# Shaping an antibody interface against a DUF2922 protein

The target was a DUF2922 domain-containing protein from Aerococcaceae.

Target sequence: MQETLNLELLFKTEEGKTKKVTIKEPKEDVSSEVAQAALAAIVGADIFFNEDGLDPYAQATGARYVRRAVQDIYQVQA

Starting antibody Fv, numbered sequentially along each chain: VH: QVQLVQSGAEVKKPGASVKVSCKASGYSFLLFPMHWVRQAPGQGLEWMGYIIIAKGAAKYNEKFRGKATMTSDTSASTAYMELSSLRSDDTAVYYCARDSLSPFSMGYWGQGTTVTVSS VL: DIVMTQSPSTLSASVGDRVTITCKASQDISNKLAWYQQKPGKAPKLLISDATSLESGVPSRFSGSGSGTEFTLTISSLQPDDFATYFCQQYDKSPSTFGQGTKLEIK

Here is the predicted structure of the unmutated complex.
Amino acid sequence: MQETLNLELLFKTEEGKTKKVTIKEPKEDVSSEVAQAALAAIVGADIFFNEDGLDPYAQATGARYVRRAVQDIYQVQA
Amino acid sequence: QVQLVQSGAEVKKPGASVKVSCKASGYSFLLFPMHWVRQAPGQGLEWMGYIIIAKGAAKYNEKFRGKATMTSDTSASTAYMELSSLRSDDTAVYYCARDSLSPFSMGYWGQGTTVTVSS
Amino acid sequence: DIVMTQSPSTLSASVGDRVTITCKASQDISNKLAWYQQKPGKAPKLLISDATSLESGVPSRFSGSGSGTEFTLTISSLQPDDFATYFCQQYDKSPSTFGQGTKLEIK
Repeated sequence: MQETLNLELLFKTEEGKTKKVTIKEPKEDVSSEVAQAALAAIVGADIFFNEDGLDPYAQATGARYVRRAVQDIYQVQA
Repeated sequence: QVQLVQSGAEVKKPGASVKVSCKASGYSFLLFPMHWVRQAPGQGLEWMGYIIIAKGAAKYNEKFRGKATMTSDTSASTAYMELSSLRSDDTAVYYCARDSLSPFSMGYWGQGTTVTVSS
Repeated sequence: DIVMTQSPSTLSASVGDRVTITCKASQDISNKLAWYQQKPGKAPKLLISDATSLESGVPSRFSGSGSGTEFTLTISSLQPDDFATYFCQQYDKSPSTFGQGTKLEIK
């Protein structure tokens, strides 16, 4: 069985669009405190320069781990 | 434990360029922006800008726009800053730094990279 | 750009003294001020964020106060390890700017 683990950071733009940043194979467990700080840093960095970005992240909506597992029932042998 | 390890000291001639690296460990590199700060000999600290690793987008203090280029390699957990068209007044220690839990205060610093520009 | 002015530029003190370093901003920066300690040949170390919040691992003899345009860093009883240069930083408005530094020397 193959498993992959991703960490997803979730945002909304000022226009209300949902945006996602995916961290593949995250190296360490991220606590709620660290996740909240990271989301705040990314949103704040977009706002800090008071620039009109093409894709500004106006609001963080969360962070989550997403695990995907694949179990092959049958594989054709080479 | 968060650690930022920078490339070694550089000696350059006027007109050259230099690329300073900052390898991050102890956290997921995309989570936080990376700041760059310089300190000329015997002087205070100057904030140069940051790169939002998660977006691959750099924002610059206008004083350094056109002088500094900030990039990253997420597969290597490494941030870079390139200084172009070096002049003697670019001689300084250059630090990378990561946000603390209070955004834009810098809780973790690299050891610094001394860049010396002399003829 | 917001100018951060520290006073004094140099402070001579003895172990056990109470010292206060002041940082004034040219504009209101709310509570978006940090204090750093830097020893020769070393990177700055964050002491205090958001004007008053003591960073993890920083001795409780360090404290910060103020808001708006005037801020202070207080060391209640100096230890030998505290002789260093101290910088304030505002991060309310771009570009982020630092004070010129206060060198704390042994008397």

Every structure here was predicted, and every binding outcome was computed from those structures rather than measured.

## The light chain beside target F48

The first candidate changed S to D at light-chain position 94, in CDR-L3. It ranked far worse than the starting design, which remained the reference, meaning the best design so far. The serine had rested against target F48 and F49, whereas the mutant could not be placed reliably on the target. A charged carboxylate is costly to strip of water, and these aromatic rings probably offered little in return.

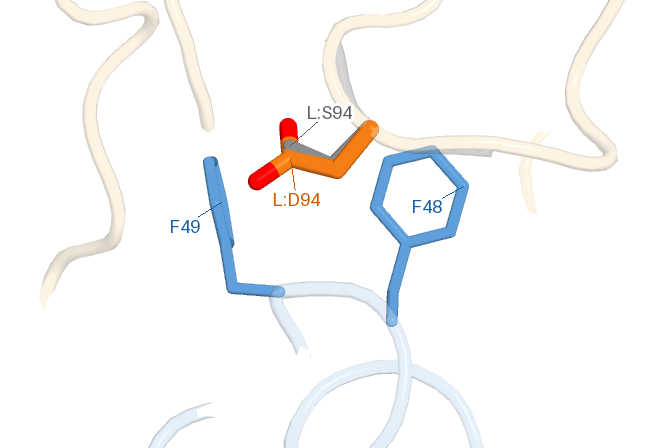
Light-chain S to D at position 94, overlaid on the reference pose beside target F48 and F49, with the old side chain gray, the new one orange and target residues blue. Throughout, dashed lines are the polar contacts of just the one model drawn; only those that persist from model to model count as bonds in the text.

The next candidate combined Y to F at heavy-chain position 27 with S to Y at light-chain position 96. Computed binding went down. Heavy-chain Y27 had only grazed target E28, as light-chain S96 had target F48, and the mutant's binding geometry was uncertain. One mutation removed a hydroxyl and the other added a ring, but their effects could not be separated.

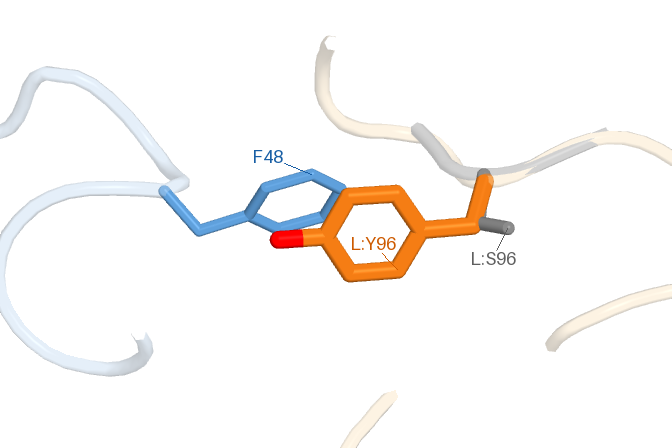
Light-chain S to Y at position 96, overlaid on the reference pose beside target F48.

## Heavy-chain loops along the target helix

Changing F to D at heavy-chain position 32, in CDR-H1, produced a far poorer predicted binder. The phenylalanine had covered target V34, A37 and A38, a nonpolar stretch of helix. With aspartate, no convincing complex emerged, plausibly because a broad hydrophobic surface had given way to a small charged group with no partner in that patch.

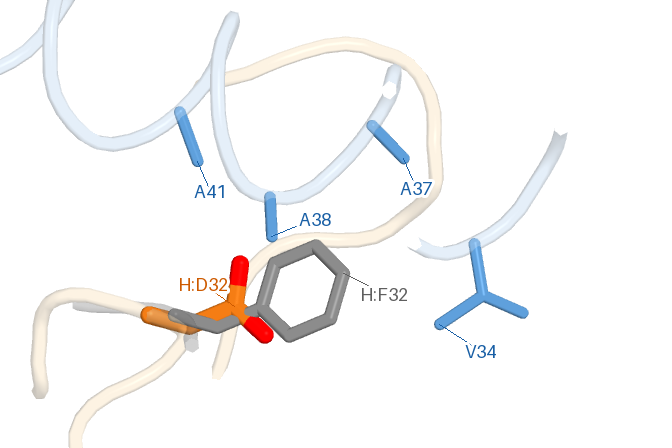
Heavy-chain F to D at position 32, with target V34, A37, A38 and A41.

With L to K at heavy-chain position 101, in CDR-H3, the modelled interface deteriorated sharply. Leucine had lain against target E33, V34 and A37, and the lysine variant had no dependable placement. A salt bridge to target E33 might have seemed possible, but the result suggested that leucine's branched, nonpolar fit against the helix mattered more.

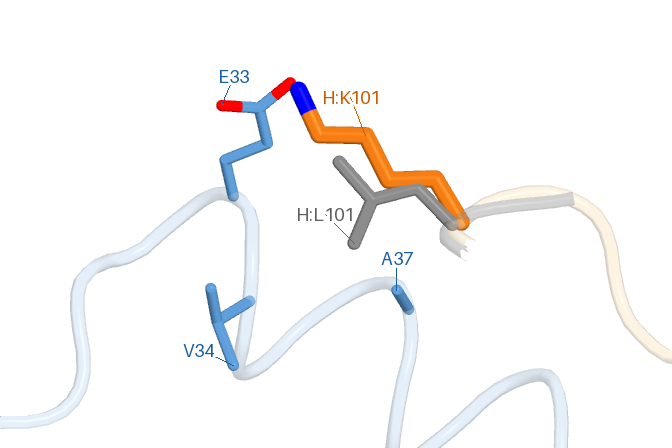
Heavy-chain L to K at position 101, overlaid on the reference pose beside target E33, V34 and A37.

Another candidate swapped L to V at heavy-chain position 31. It ranked far worse. Leucine had bridged target L9 and I23 on the strands and A38 on the helix, while valine left the arrangement of the complex in doubt. Valine is also hydrophobic, but it is shorter and branches closer to the backbone, so reach and shape probably counted here.

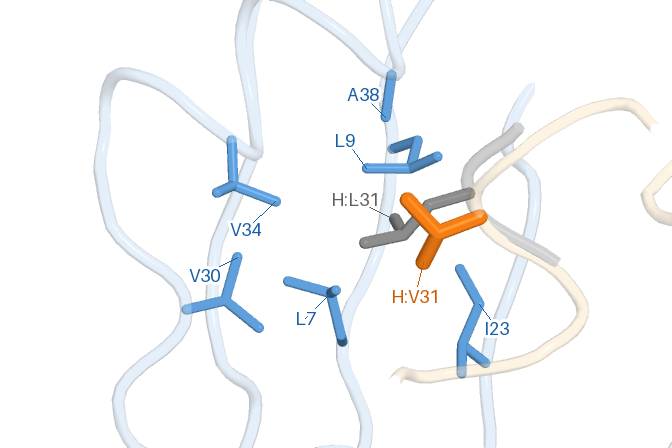
Heavy-chain L to V at position 31, with target L7, L9, I23, V30, V34 and A38.

## Where the target's strands, loop and helix meet

Two heavy-chain mutations came together next, S to Y at position 28 and A to L at position 54. The modelled interface improved, and this candidate became the reference.

Heavy-chain S28 had touched target I23. The tyrosine instead lay against target K27 and V30 and hydrogen-bonded to the backbone of K27. In CDR-H2, heavy-chain position 54 kept its contact with target V21 and traded I42 for I23. Elsewhere, heavy-chain L31 lost target L9 and I23, and heavy-chain Y50 lost target F48. The larger side chains may have filled the interface more fully, though neither could take the credit alone.

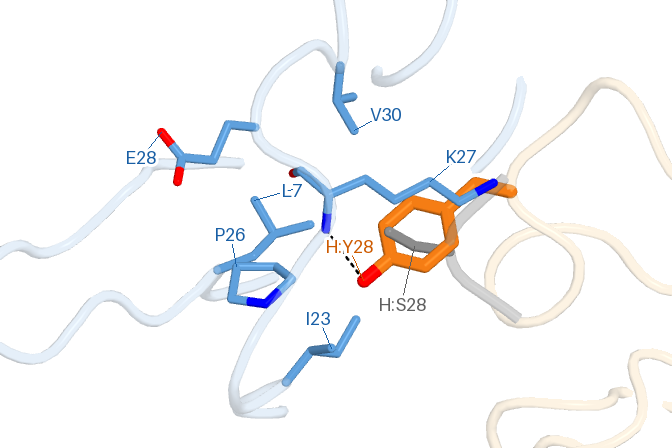
Heavy-chain S to Y at position 28, with target residues including I23, K27 and V30.

On this new reference, P to L at heavy-chain position 33 left computed binding about level, and it was not kept. Proline had met target A41 and A45, while leucine met only A41. Heavy-chain F32 lost target A37 and A38, but heavy-chain L31, Y50 and L101 picked up target V30, F48 and E33, respectively. The gains and losses seemed to cancel.

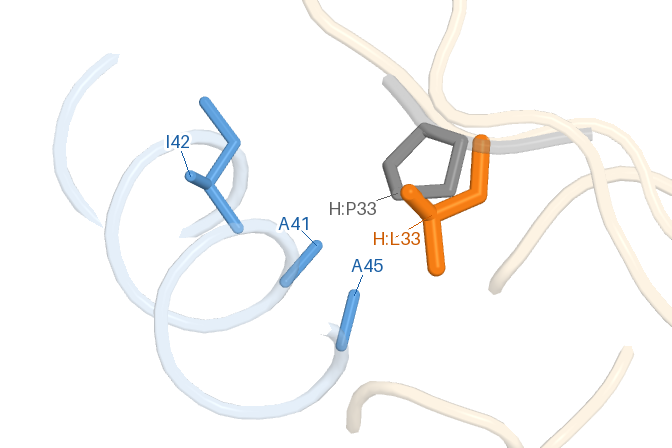
Heavy-chain P to L at position 33, with target A41, I42 and A45.

The following candidate paired L to F at heavy-chain position 31 with F to V at heavy-chain position 32. Computed binding went down steeply. In the reference, the leucine touched target A38 and the phenylalanine spanned V34, A37 and A38. The mutant gave no trustworthy arrangement. Both positions stayed hydrophobic, so the distribution of bulk probably mattered, although either mutation could have been responsible.

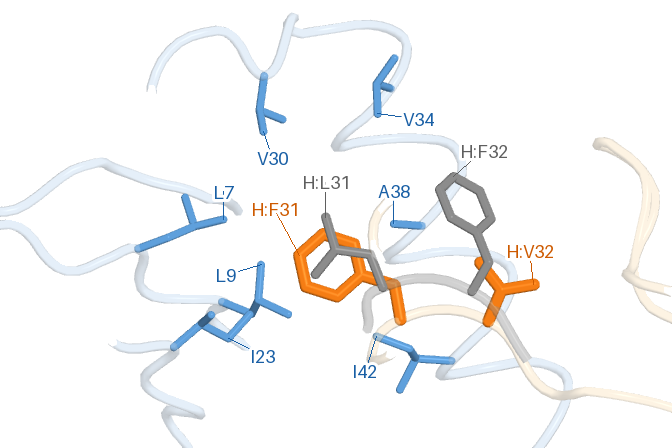
Heavy-chain L to F at position 31 and F to V at position 32, with target residues including I23, V30, V34 and A38.

A candidate with F to W at heavy-chain position 32 ranked about the same as the reference and did not replace it. Tryptophan kept target A37 and A38 and exchanged V34 for A41. Heavy-chain P33, I52 and L54 also gained target I42, D46 and L9, respectively. The helix apparently accepted either aromatic side chain, and the added contacts brought no clear advantage.

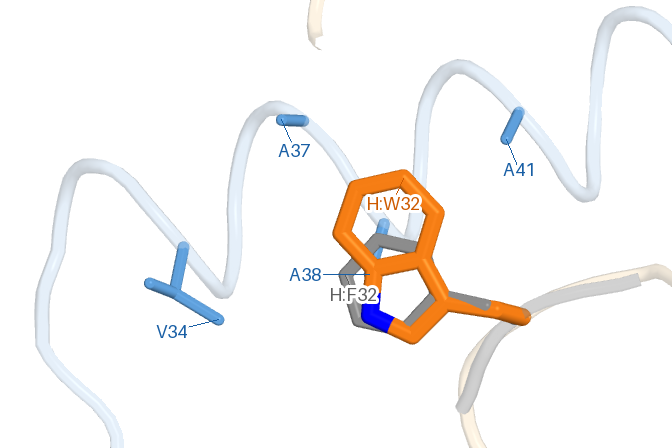
Heavy-chain F to W at position 32, with target V34, A37, A38 and A41.

## The target loop around K27

Mutating Y to V at heavy-chain position 28 made little difference to computed binding. Valine gave up the contact and backbone hydrogen bond with target K27, settling against I23 and V30. Heavy-chain L31 gained target L9 and V30, while heavy-chain L54 exchanged target I23 for I42. Nonpolar contacts seemed able to stand in for the hydrogen bond.

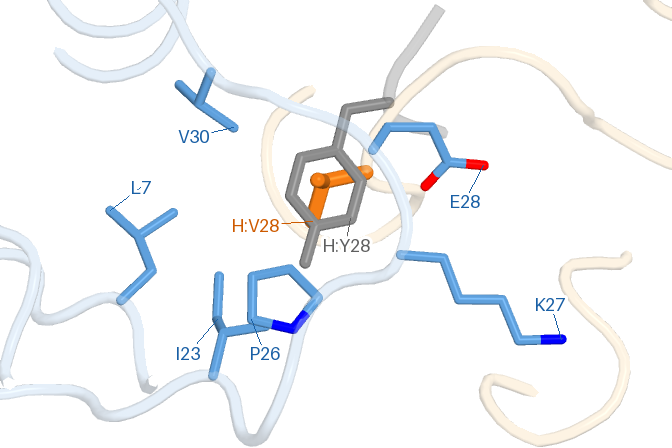
Heavy-chain Y to V at position 28, with target residues including I23, K27 and V30.

Next came Y to L at heavy-chain position 28, which gave a comparable predicted binder. Leucine left target K27 and lay along P26, E28 and V30. Heavy-chain L31 again gained target L9 and V30, heavy-chain Y50 regained target F48, and heavy-chain L54 lost target I23. Tyrosine stayed in the reference, but it shared target V30 with both alternatives, suggesting that covering this spot mattered more than having a ring.

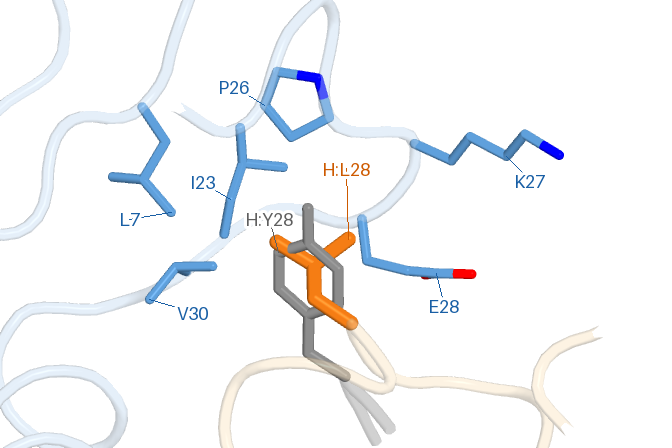
Heavy-chain Y to L at position 28, with target residues including P26, K27, E28 and V30.

Another candidate joined Y to S at heavy-chain position 28 with D to Y at light-chain position 92. It ranked worse. Serine lacked the tyrosine's hydrogen bond and only brushed target K27 and V30. Light-chain D92 had been marginally in touch with target F48, and its replacement found no consistent partner. New contacts from heavy-chain L31 and L101 did not compensate. Thinner coverage of the target loop was a plausible cause, but the light-chain mutation may have contributed.

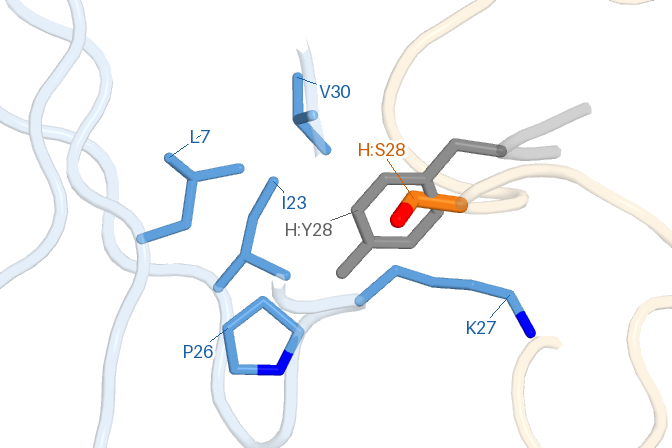
Heavy-chain Y to S at position 28, with target L7, I23, P26, K27 and V30.

## CDR-H1 and CDR-H2 around the helix and its flanking loops

After I to Y at heavy-chain position 52, the modelled interface deteriorated. Isoleucine had touched target A45, and tyrosine added I42 and F49. Heavy-chain Y50 and A57 gained target F48 and F49, respectively, and heavy-chain K59 hydrogen-bonded to the backbone of target F48. However, heavy-chain W47 and light-chain S94 both lost target F49. The ring may have disturbed its neighbours, but the contacts did not clearly explain the decline.

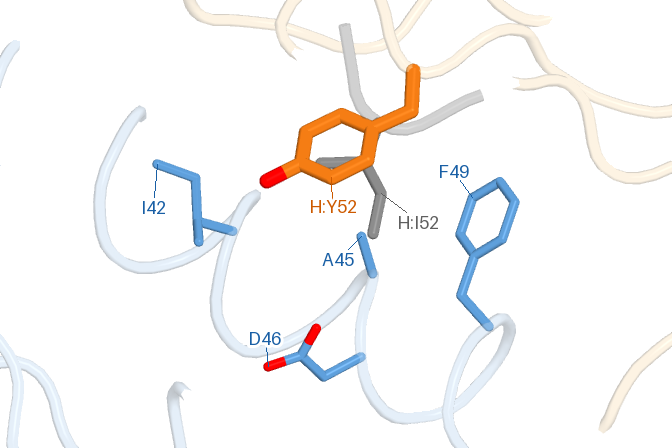
Heavy-chain I to Y at position 52, with target I42, A45, D46 and F49.

The mutation Y to Q at heavy-chain position 27 yielded a poorer predicted binder. Tyrosine had only skimmed target K27, and glutamine did the same to E28. Next door, though, heavy-chain Y28 lost its hydrogen bond and contact with target K27. Heavy-chain P33 also lost target A41, while heavy-chain Y50 and L101 gained contacts. The tyrosine at position 27 may have acted indirectly, by supporting the shape of CDR-H1.

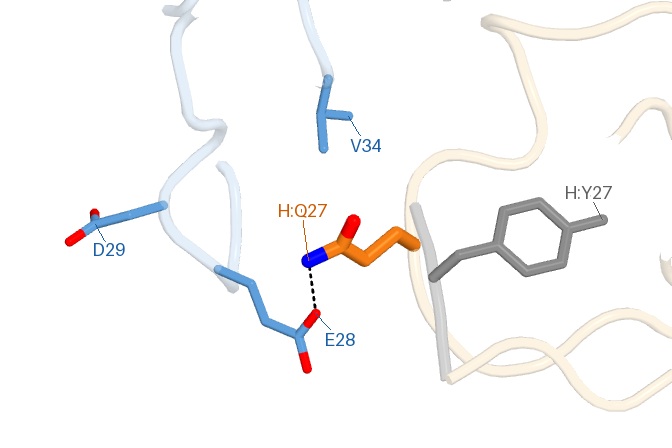
Heavy-chain Y to Q at position 27, with target E28, D29 and V34.

With P to N at heavy-chain position 33, computed binding went up, and the candidate became the reference. Proline had sat against target A41 and A45, whereas asparagine scarcely reached A41. Heavy-chain K59 gained a salt bridge to target E51, and heavy-chain L31 and L101 gained target V30 and E33, respectively. Heavy-chain F32 lost target A37 and A38, and heavy-chain Y50 lost its hydrogen bond to the backbone of target A45.

Asparagine's own contacts did not explain the improvement. Nor did simply removing proline, since leucine had made little difference. A subtle repositioning of the loops was one possibility.

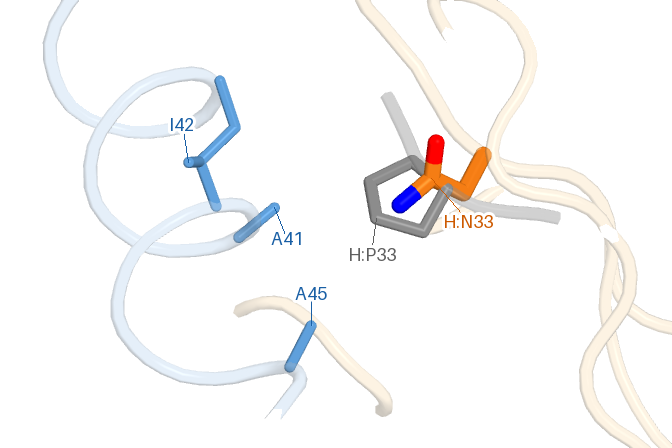
Heavy-chain P to N at position 33, with target A41, I42 and A45.

On that reference, a candidate changed K to L at heavy-chain position 55. It ranked far better and was carried forward. Lysine had made only glancing contact with target Y57, but leucine nestled among V21, I42, F48 and Y57. Heavy-chain I52 and A57 also gained target F48, and heavy-chain K59 hydrogen-bonded to the backbone of target A45. In exchange, heavy-chain W47 lost target F48 and F49, and heavy-chain Y50 lost target F49. Leucine probably suited this hydrophobic cluster because it could be buried there without the cost of burying a charge.

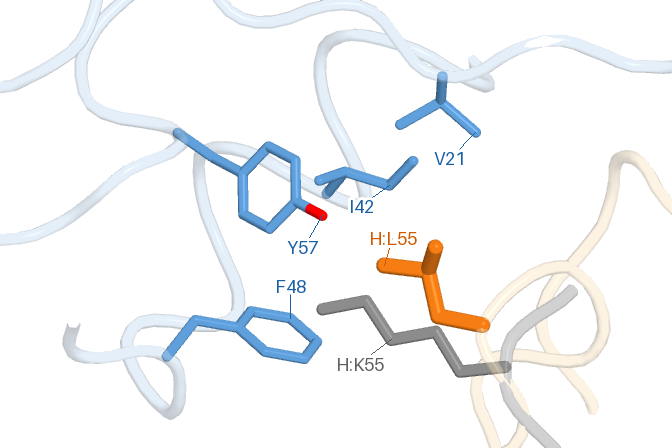
Heavy-chain K to L at position 55, with target V21, I42, F48 and Y57.

## The interface as a whole

That candidate was the best overall, a far better predicted binder than the starting design, with a confidently modelled interface. It carried four heavy-chain mutations: S to Y at position 28, P to N at position 33, A to L at position 54 and K to L at position 55.

Final sequence: VH: QVQLVQSGAEVKKPGASVKVSCKASGYYFLLFNMHWVRQAPGQGLEWMGYIIILLGAAKYNEKFRGKATMTSDTSASTAYMELSSLRSDDTAVYYCARDSLSPFSMGYWGQGTTVTVSS VL: DIVMTQSPSTLSASVGDRVTITCKASQDISNKLAWYQQKPGKAPKLLISDATSLESGVPSRFSGSGSGTEFTLTISSLQPDDFATYFCQQYDKSPSTFGQGTKLEIK

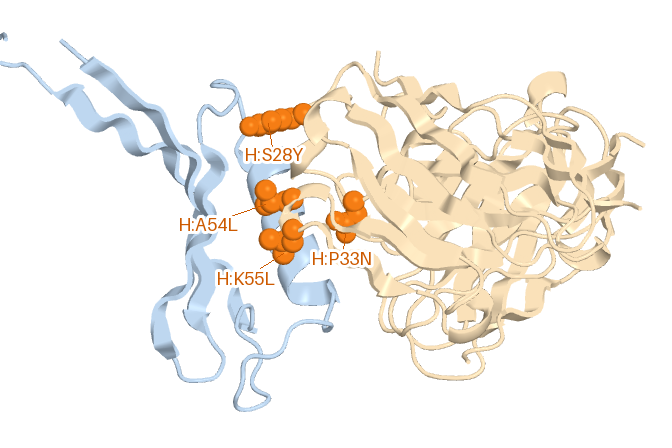
The whole final complex, with the target pale blue, the binder pale orange and the side chains that differ from the start as orange spheres.

The predictions favored a largely hydrophobic heavy-chain surface. The clearest gain came from leucine at heavy-chain position 55, facing target V21, I42, F48 and Y57. Around it, heavy-chain L30 and L54 covered the target strands, heavy-chain I52 and A57 met target F48, and heavy-chain K59 supplied a hydrogen bond to the target backbone.

Along the target helix, the preferred heavy-chain residues were leucine at positions 31 and 101 and a large aromatic, F or W, at position 32. Heavy-chain P103 and F104 also lay on the helix but were never varied. Heavy-chain position 28 accepted Y, V or L against target V30, while position 33 did best with asparagine and position 27 with its original tyrosine.

The predictions argued against putting charge on nonpolar contacts, as at heavy-chain positions 32 and 101 and light-chain position 94. They also disfavored shortening heavy-chain L31 to valine or enlarging heavy-chain I52 to tyrosine. What they rewarded most was a nonpolar side chain whose length and shape matched the patch it faced.